Scientist: The target is the L-amino acid N-acyltransferase YncA from Intrasporangiaceae, possibly just one domain of it: MPQPEQQQVLVRDATSADGEAVADVFLAARHTAMPWLWSPRTEEEVRWWFGGLPERTDGRVLVAERDGAVVGFAEVLPGELNHLYVDPQAQGGGVGTALFSRATELEPEGFELWTFQRNARARAFYEARGCREVYETDGADNEEREPDVRIAWAPA

The starting design is an 87-residue minibinder: MSLSDLSSEDVREVLDIIAADPDLAEAFLAIEEKSPIAARFHLLRIAKAFAKDRSKGSPEFEKALRFLRRNGEFILNNPNGRPFGSF

This is the structural model for those sequences.
């Protein structure tokens, strides 16, 4: 069955052993999707913080595997999709959809999330999955000082 | 009260180190007020770095303290803001 698994996405709960891969995905995904984004955090700080995400979450951290490699992750809190990132090299494989679908199963009554206003790909991704944009900000309350948008998902 | 849930002797020693430095204590309390779990994560990582070399001056210990201070500073400068990693 390795060839079907090479083409299929498996979503599972993260363990502490996934921390480095989670950090790798976060850095790669943000750099590719948002090369314009200034970050107040060094790569070392990001790796330290996201390397510990499975240990420090007060919700669920999911990883998406393809061919035995972690290629995406999500953090789902009560009422919040806090993170959803996909490795750029895993494009076109349904990884983001698989993670989003598990978030809707974990939080079936709905959730909200943030994304930056300039991240057109993320906004289109959420719109295609039935999310709605609720309000925009000037970015004053995020560390990057980058305008973001609050997005809501609710069951049909 | 979330700090009282930690039982390791290394954790207790690290708590004493934090409490003895007013700036670290302020940072830690600011983090804990926003997220007891994040505060515990900082404490455990500082304790693991401390236990590895049993040294306050090790590069890993100093790095862990720097990240505690940095996260505390972001919270104290942005009391209504979202903590690092909320995106």
């Amino acid at each position: 069955m390795p060839q079907p698994e090479q083409q299929q996405v498996l979503v599972r709960d993260a363990t502490s052993a996934d921390g480095e891969a989670v950090a790798d995905v976060f850095l790669a995904a943000r750099h590719t999707a948002m090369p314009w984004l200034w970050s107040p955090r060094t790569e070392e700080e990001v790796r330290w913080w996201f390397g510990g995400l499975p240990e420090r979450t007060d919700g669920r951290v999911l990883v998406a595997e393809r061919d035995g490699a972690v290629v995406g992750f999500a953090e789902v809190l009560p009422g919040e999709l806090n993170h959803l990132y996909v490795d750029p090299q895993a494009q076109g494989g349904g990884v983001g959809t698989a993670l989003f679908s598990r978030a809707t199963e974990l939080e079936p009554e709905g959730f909200e999330l943030w994304t930056f206003q300039r991240n057109a790909r993320a906004r289109a991704f959420y719109e295609a999955r039935g999310c709605r944009e609720v309000y925009e900000t000037d970015g004053a309350d995020n560390e990057e000082r980058e305008p973001d948008v609050r997005i809501a998902w609710a069951p049909a | 009260m979330s700090l009282s849930d930690l039982s390791s002797e290394d954790v207790r020693e690290v708590l004493d180190i934090i409490a003895a430095d007013p700036d670290l204590a302020e940072a830690f309390l600011a983090i804990e007020e926003k997220s007891p779990i994040a505060a515990r994560f900082h404490l455990l990582r500082i304790a693991k770095a401390f236990a590895k070399d049993r040294s306050k001056g090790s590069p890993e210990f100093e790095k862990a303290l720097r990240f505690l201070r940095r996260n505390g500073e972001f919270i104290l400068n942005n009391p209504n803001g979202r903590p690092f990693g909320s995106f």

What does the site look like?

Colleague: The target presents a helical face with W48 and W49 among the charged E44, E45 and E55, loops carrying P40, R41 and D141 to R145, and strands bearing Y85 and W114. The binder's third and fourth helices meet the helical face, while its tail runs along the loops and strands. All structures and binding effects here are computed, not measured.

Scientist: Is N71M/F87D in the binder a predicted gain, loss or neutral change?

Colleague: A large loss. In the starting design, binder N71 hydrogen-bonds to target R41, and binder F87 lies against target W114. Methionine gives up the polar amide, and aspartate swaps a ring for a small charged group. The mutant has no reliable pose, and either substitution could be responsible.

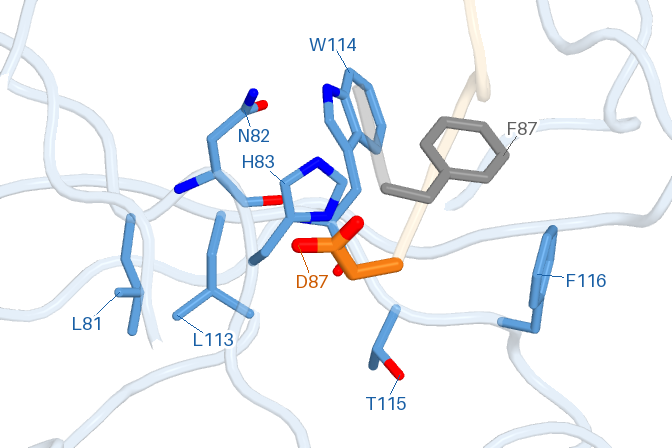
F87D, overlaid on the earlier pose near target H83, W114 and F116, with the old side chain gray, the new one orange and target residues blue. Here and below, any dashes link polar atoms that lie close in one sampled model; some don't hold up in repeat predictions, and the text doesn't count them.

Scientist: If R45A/R70L were the only difference from the running best, would predicted binding stay the same?

Colleague: No, it would fall sharply. Binder R45, in helix 3, rests on target W48 and pairs with E55. Binder R70, in helix 4, forms a salt bridge with target E45 and a hydrogen bond to the P40 backbone. The mutant cannot be placed with confidence. Removing positive charge from this acidic face plausibly hurts, though the two effects cannot be separated.

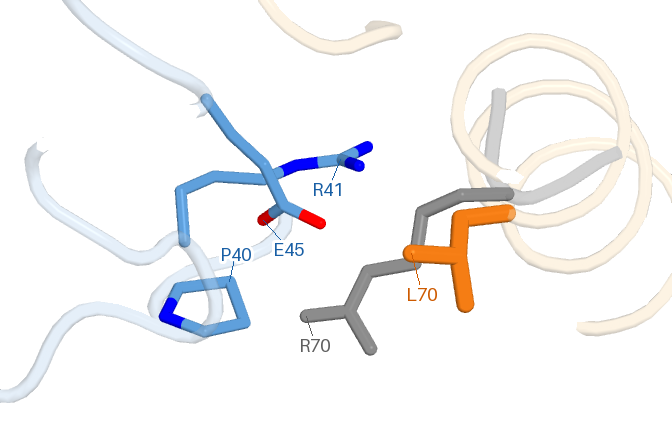
R70L beside target P40, R41 and E45.

Scientist: Does F74G retain less predicted affinity than the running best?

Colleague: Yes, far less. The binder's F74 ring extends from helix 4 to target P40, R41 and E143, bridging separate loops. Glycine removes that surface and may also loosen the helix. No dependable pose emerges.

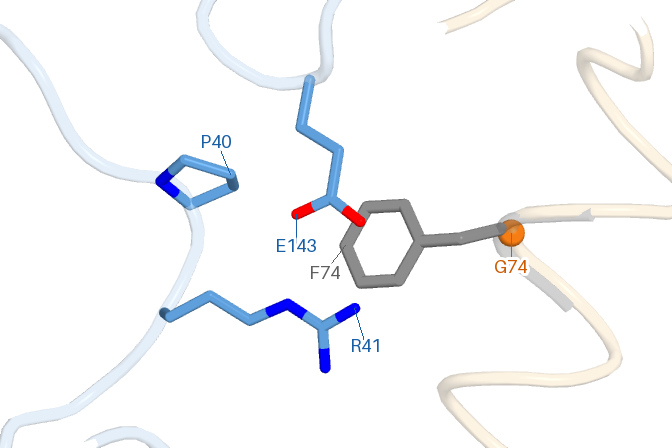
F74G, overlaid on the earlier pose near target P40, R41 and E143.

Scientist: How would you label K63A: gain, loss or neutral?

Colleague: A predicted loss. Binder K63, in helix 4, lies along target E44 and forms a salt bridge with it. Alanine cannot pair with that charge, which may matter in this design, but the mutant's placement is too uncertain to tell.

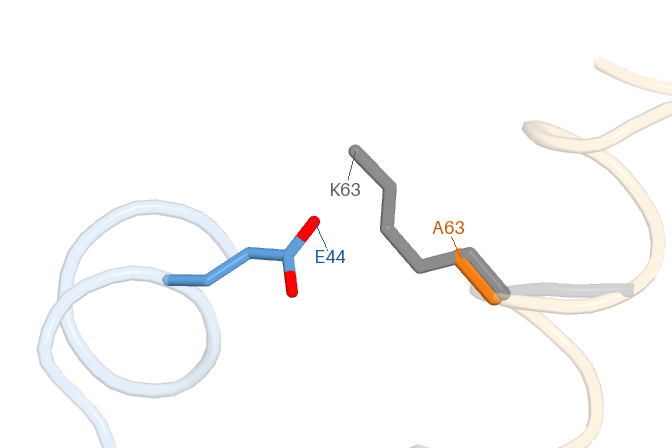
K63A, overlaid on the earlier pose near target E44.

Scientist: With F67N alone, would binding be expected to hold steady?

Colleague: No, it would drop steeply. Binder F67, in helix 4, covers target W48 and parts of E44 and E45. A small polar amide is probably a poor replacement for a ring beside tryptophan. The pose is again uncertain, so the starting design remains the running best.

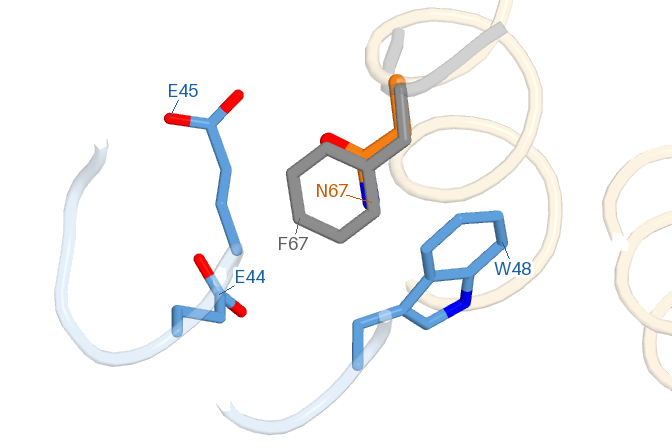
F67N, overlaid on the earlier pose near target E44, E45 and W48.

Scientist: Does G81V have less predicted affinity than the running best?

Colleague: No, it has more. Glycine in the binder's tail only grazes target D141, whereas valine fits against D141, N142 and E143. The added surface, and perhaps a stiffer tail, seem to outweigh shifts elsewhere, including the loss of binder R45's salt bridge to target E55. This mutant becomes the running best.

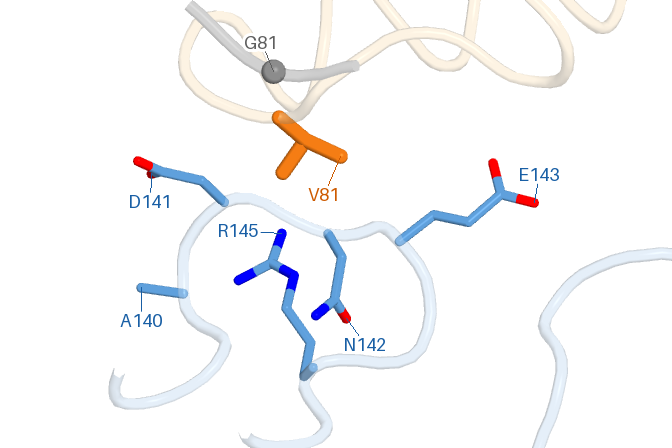
G81V against target D141, N142 and E143.

Scientist: Is H42I a gain, a loss or neutral?

Colleague: A predicted gain. At this helix 3 position, histidine and isoleucine both touch target W48 and W49. The partners are unchanged, so I infer that a branched, nonpolar side chain suits those rings better than a polar one. Binder F67 also reaches target W49, while leaving E44. H42I is carried forward.

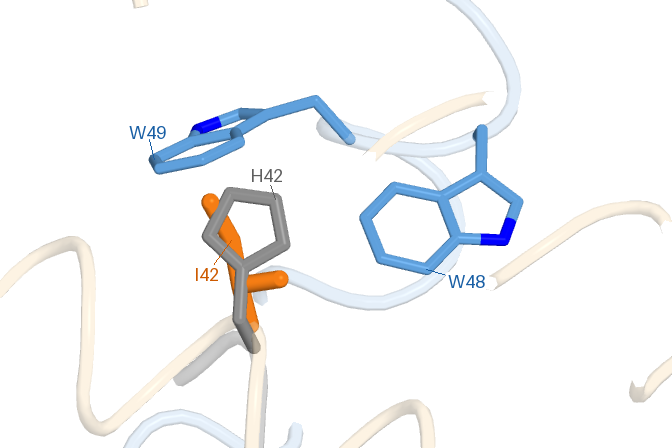
H42I beside target W48 and W49.

Scientist: If only A64G/S86A were added, would predicted binding remain the same?

Colleague: No, it would increase. Binder A64, in helix 4, touches target W48, and glycine hardly does. In the tail, binder S86 loses its hydrogen bond to target E144, and alanine just brushes N82. Those local changes do not explain a gain. The helices may settle better, since binder I46 now meets target W48 and binder F41 meets E55. Both substitutions are kept, with neither individually credited.

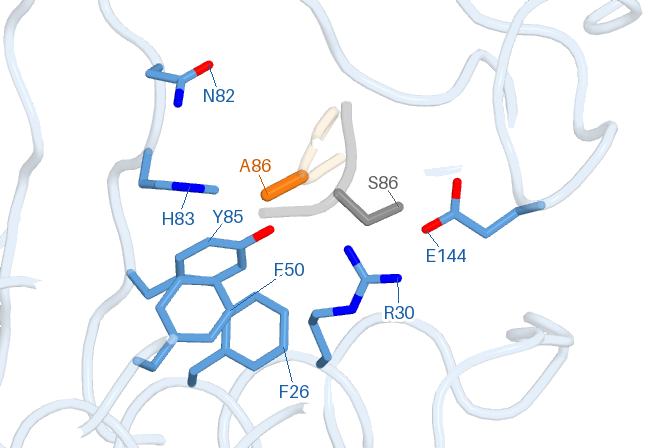
S86A near target N82, H83 and E144.

Scientist: On this running best, does K63A retain less predicted affinity?

Colleague: No, it retains about the same. Binder K63 now touches target E44 without a salt bridge, and alanine touches it too. Binder R70 also picks up a salt bridge to that glutamate. The lysine's value therefore seems to depend on the surrounding design. The running best keeps K63.

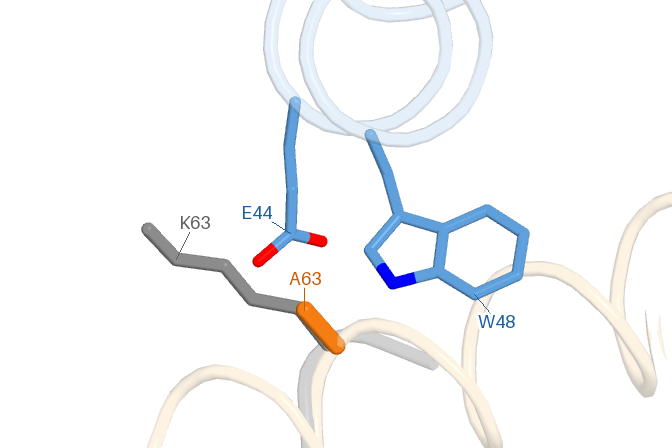
K63A near target E44 and W48.

Scientist: Would you call N71T/F87R a gain, a loss or neutral?

Colleague: A predicted gain. Binder T71 preserves the hydrogen bond to target R41 and adds close packing against it. Binder F87 has no persistent contact by this stage, but arginine lies along target W114, F116 and N142, forms a salt bridge with D148 and makes a backbone hydrogen bond to Y85. A long, positive side chain suits aromatic rings beside an acid, although the gain belongs to the pair. This is the new running best.

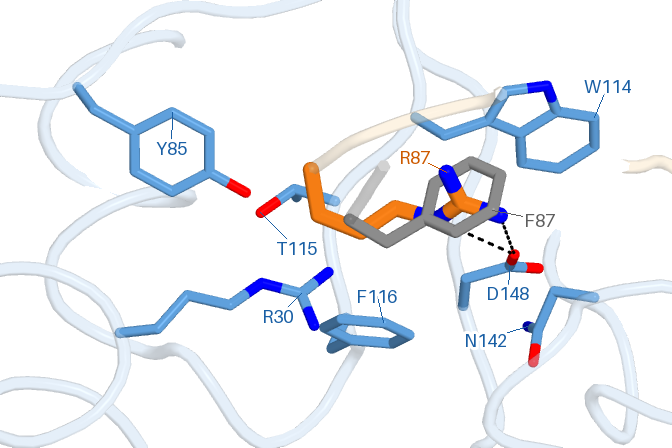
F87R among target Y85, W114, F116, N142 and D148.

Scientist: Would predicted binding be unchanged with I37T as the only difference?

Colleague: Yes, essentially. Binder I37, in helix 3, touches target D58. Threonine keeps that contact and adds a hydrogen bond, whose benefit may be offset by the cost of shedding water. The running best keeps isoleucine.

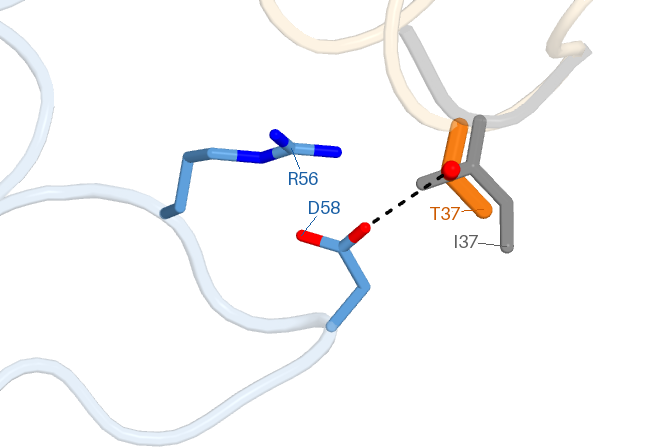
I37T near target R56 and D58.

Scientist: Is L3R/F67M expected to bind less tightly than the running best?

Colleague: Yes, much less. Binder L3, in the opening loop, touches target E55, while arginine finds no stable partner despite its opposite charge. At binder position 67, methionine holds target E45 and W48 and gains E44, but loses W49. Binder T71's hydrogen bond to target R41 also disappears. As with F67N, the missing ring may matter, but L3R could contribute. Neither is kept.

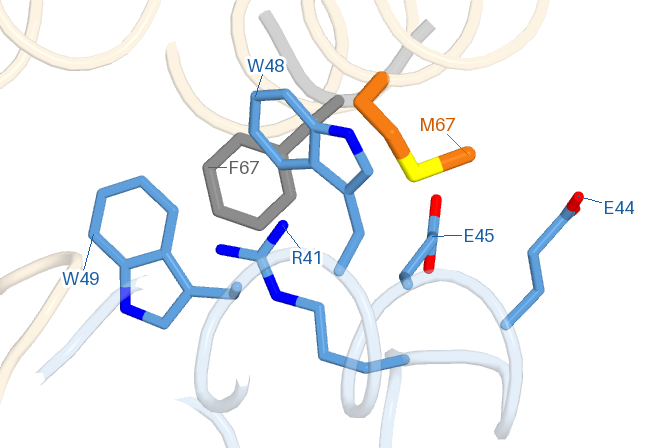
F67M near target E44, E45, W48 and W49.

Scientist: Gain, loss or neutral for K63Y?

Colleague: A predicted loss. Tyrosine keeps the lysine's contact with target E44 and also reaches W48. However, binder I46 loses that tryptophan, and binder R66 loses its salt bridge to target E44. Since alanine is tolerated at this position in a similar design, the ring's bulk may be disturbing its neighbours. K63 stays.

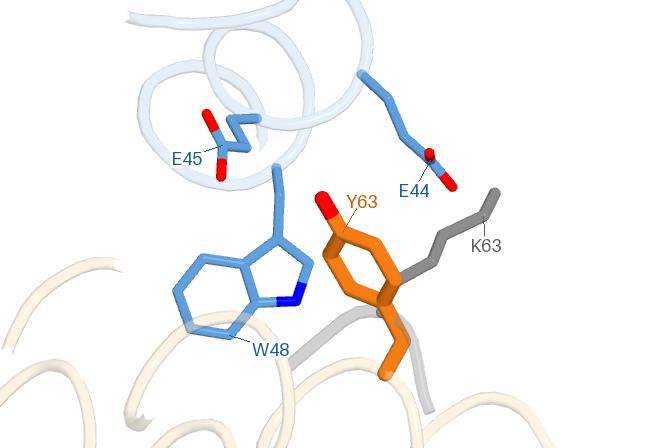
K63Y near target E44, E45 and W48.

Scientist: If I42M/F84H were the only difference, would predicted binding stay level?

Colleague: No, it would decrease. Binder M42 touches target W48 and W49, as isoleucine does. The tail changes more: binder F84 rests against target W49 and makes backbone hydrogen bonds to N82 and E143, whereas histidine gives these up and meets W114. That suggests a dislodged anchor, though methionine may share the cost. The running best stands.

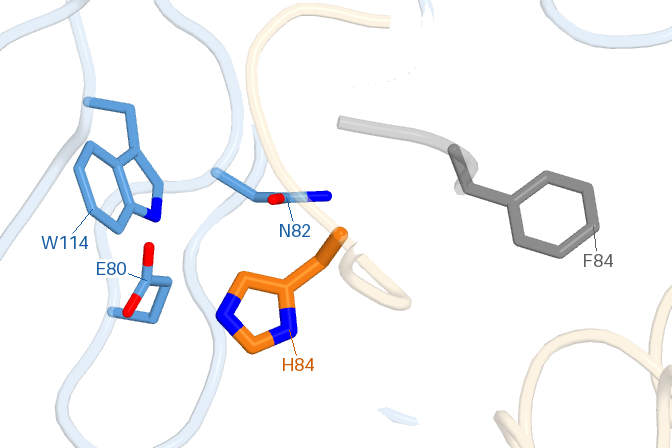
F84H near target E80, N82 and W114, with the earlier binder overlaid on the new pose.

Scientist: Does A86R retain less predicted affinity than the running best?

Colleague: No, about the same. Binder A86 touches target H83, and arginine touches W114 instead. It appears to be an even trade, and alanine stays.

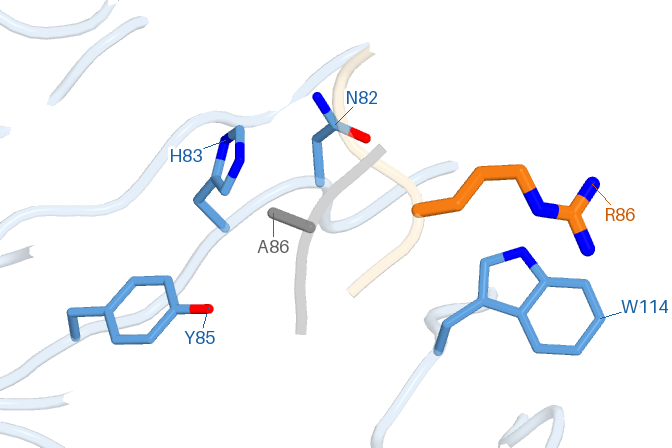
A86R near target H83, Y85 and W114.

Scientist: How does L3I/A86R come out: gain, loss or neutral?

Colleague: Neutral, by prediction. Binder I3 keeps leucine's contact with target E55. Binder R86 leaves target H83 and this time forms a salt bridge with E80, but sits near the positive R150, so attraction and repulsion may cancel. Its changing partners suggest it has no settled position. Neither substitution is adopted.

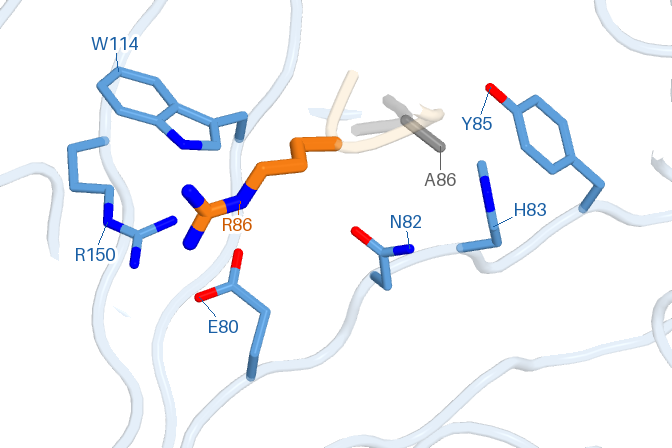
L3I/A86R, showing binder position 86 near target E80, H83 and R150.

Scientist: Which design is best overall?

Colleague: The one carrying H42I/A64G/N71T/G81V/S86A/F87R. It has a confidently modelled interface and is predicted to bind far better than the start: MSLSDLSSEDVREVLDIIAADPDLAEAFLAIEEKSPIAARFILLRIAKAFAKDRSKGSPEFEKGLRFLRRTGEFILNNPNVRPFGAR

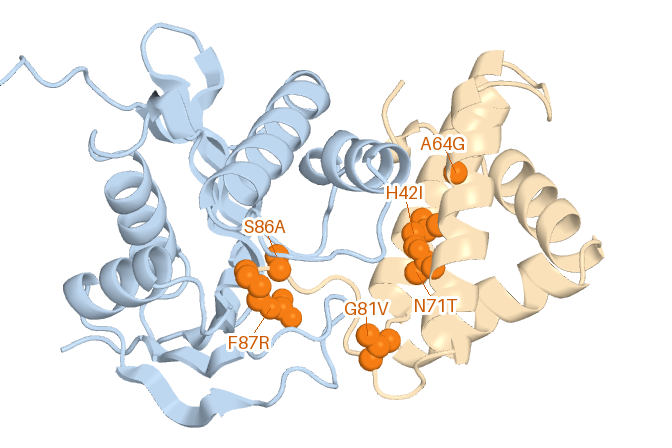
The final complex, with the target pale blue, the binder pale orange and side chains that differ from the start as orange spheres.

Scientist: So what does this target want from a binder?

Colleague: The predictions favor nonpolar cover for target W48 and W49, provided by isoleucine at binder position 42 and phenylalanine at 67, with support from F41 and I46. They also favor binder F74 against target P40 and E143, and valine at binder position 81 against the E143 loop.

The evidence from paired substitutions is less direct. It favors keeping binder F84 against target W49, R45 along target W48, and R70 paired with target E45. It also supports a small hydrogen-bonding residue at binder position 71 for target R41, and arginine at 87 to span target W114, F116 and D148.

Binder positions 37 and 86 tolerate the alternatives tried, and an extra hydrogen bond or salt bridge there brings no predicted gain. The changes to avoid are stripping the rings from binder positions 67 and 74, putting a bulky ring at 63 and, more tentatively, removing the helical arginines or placing an acid at 87.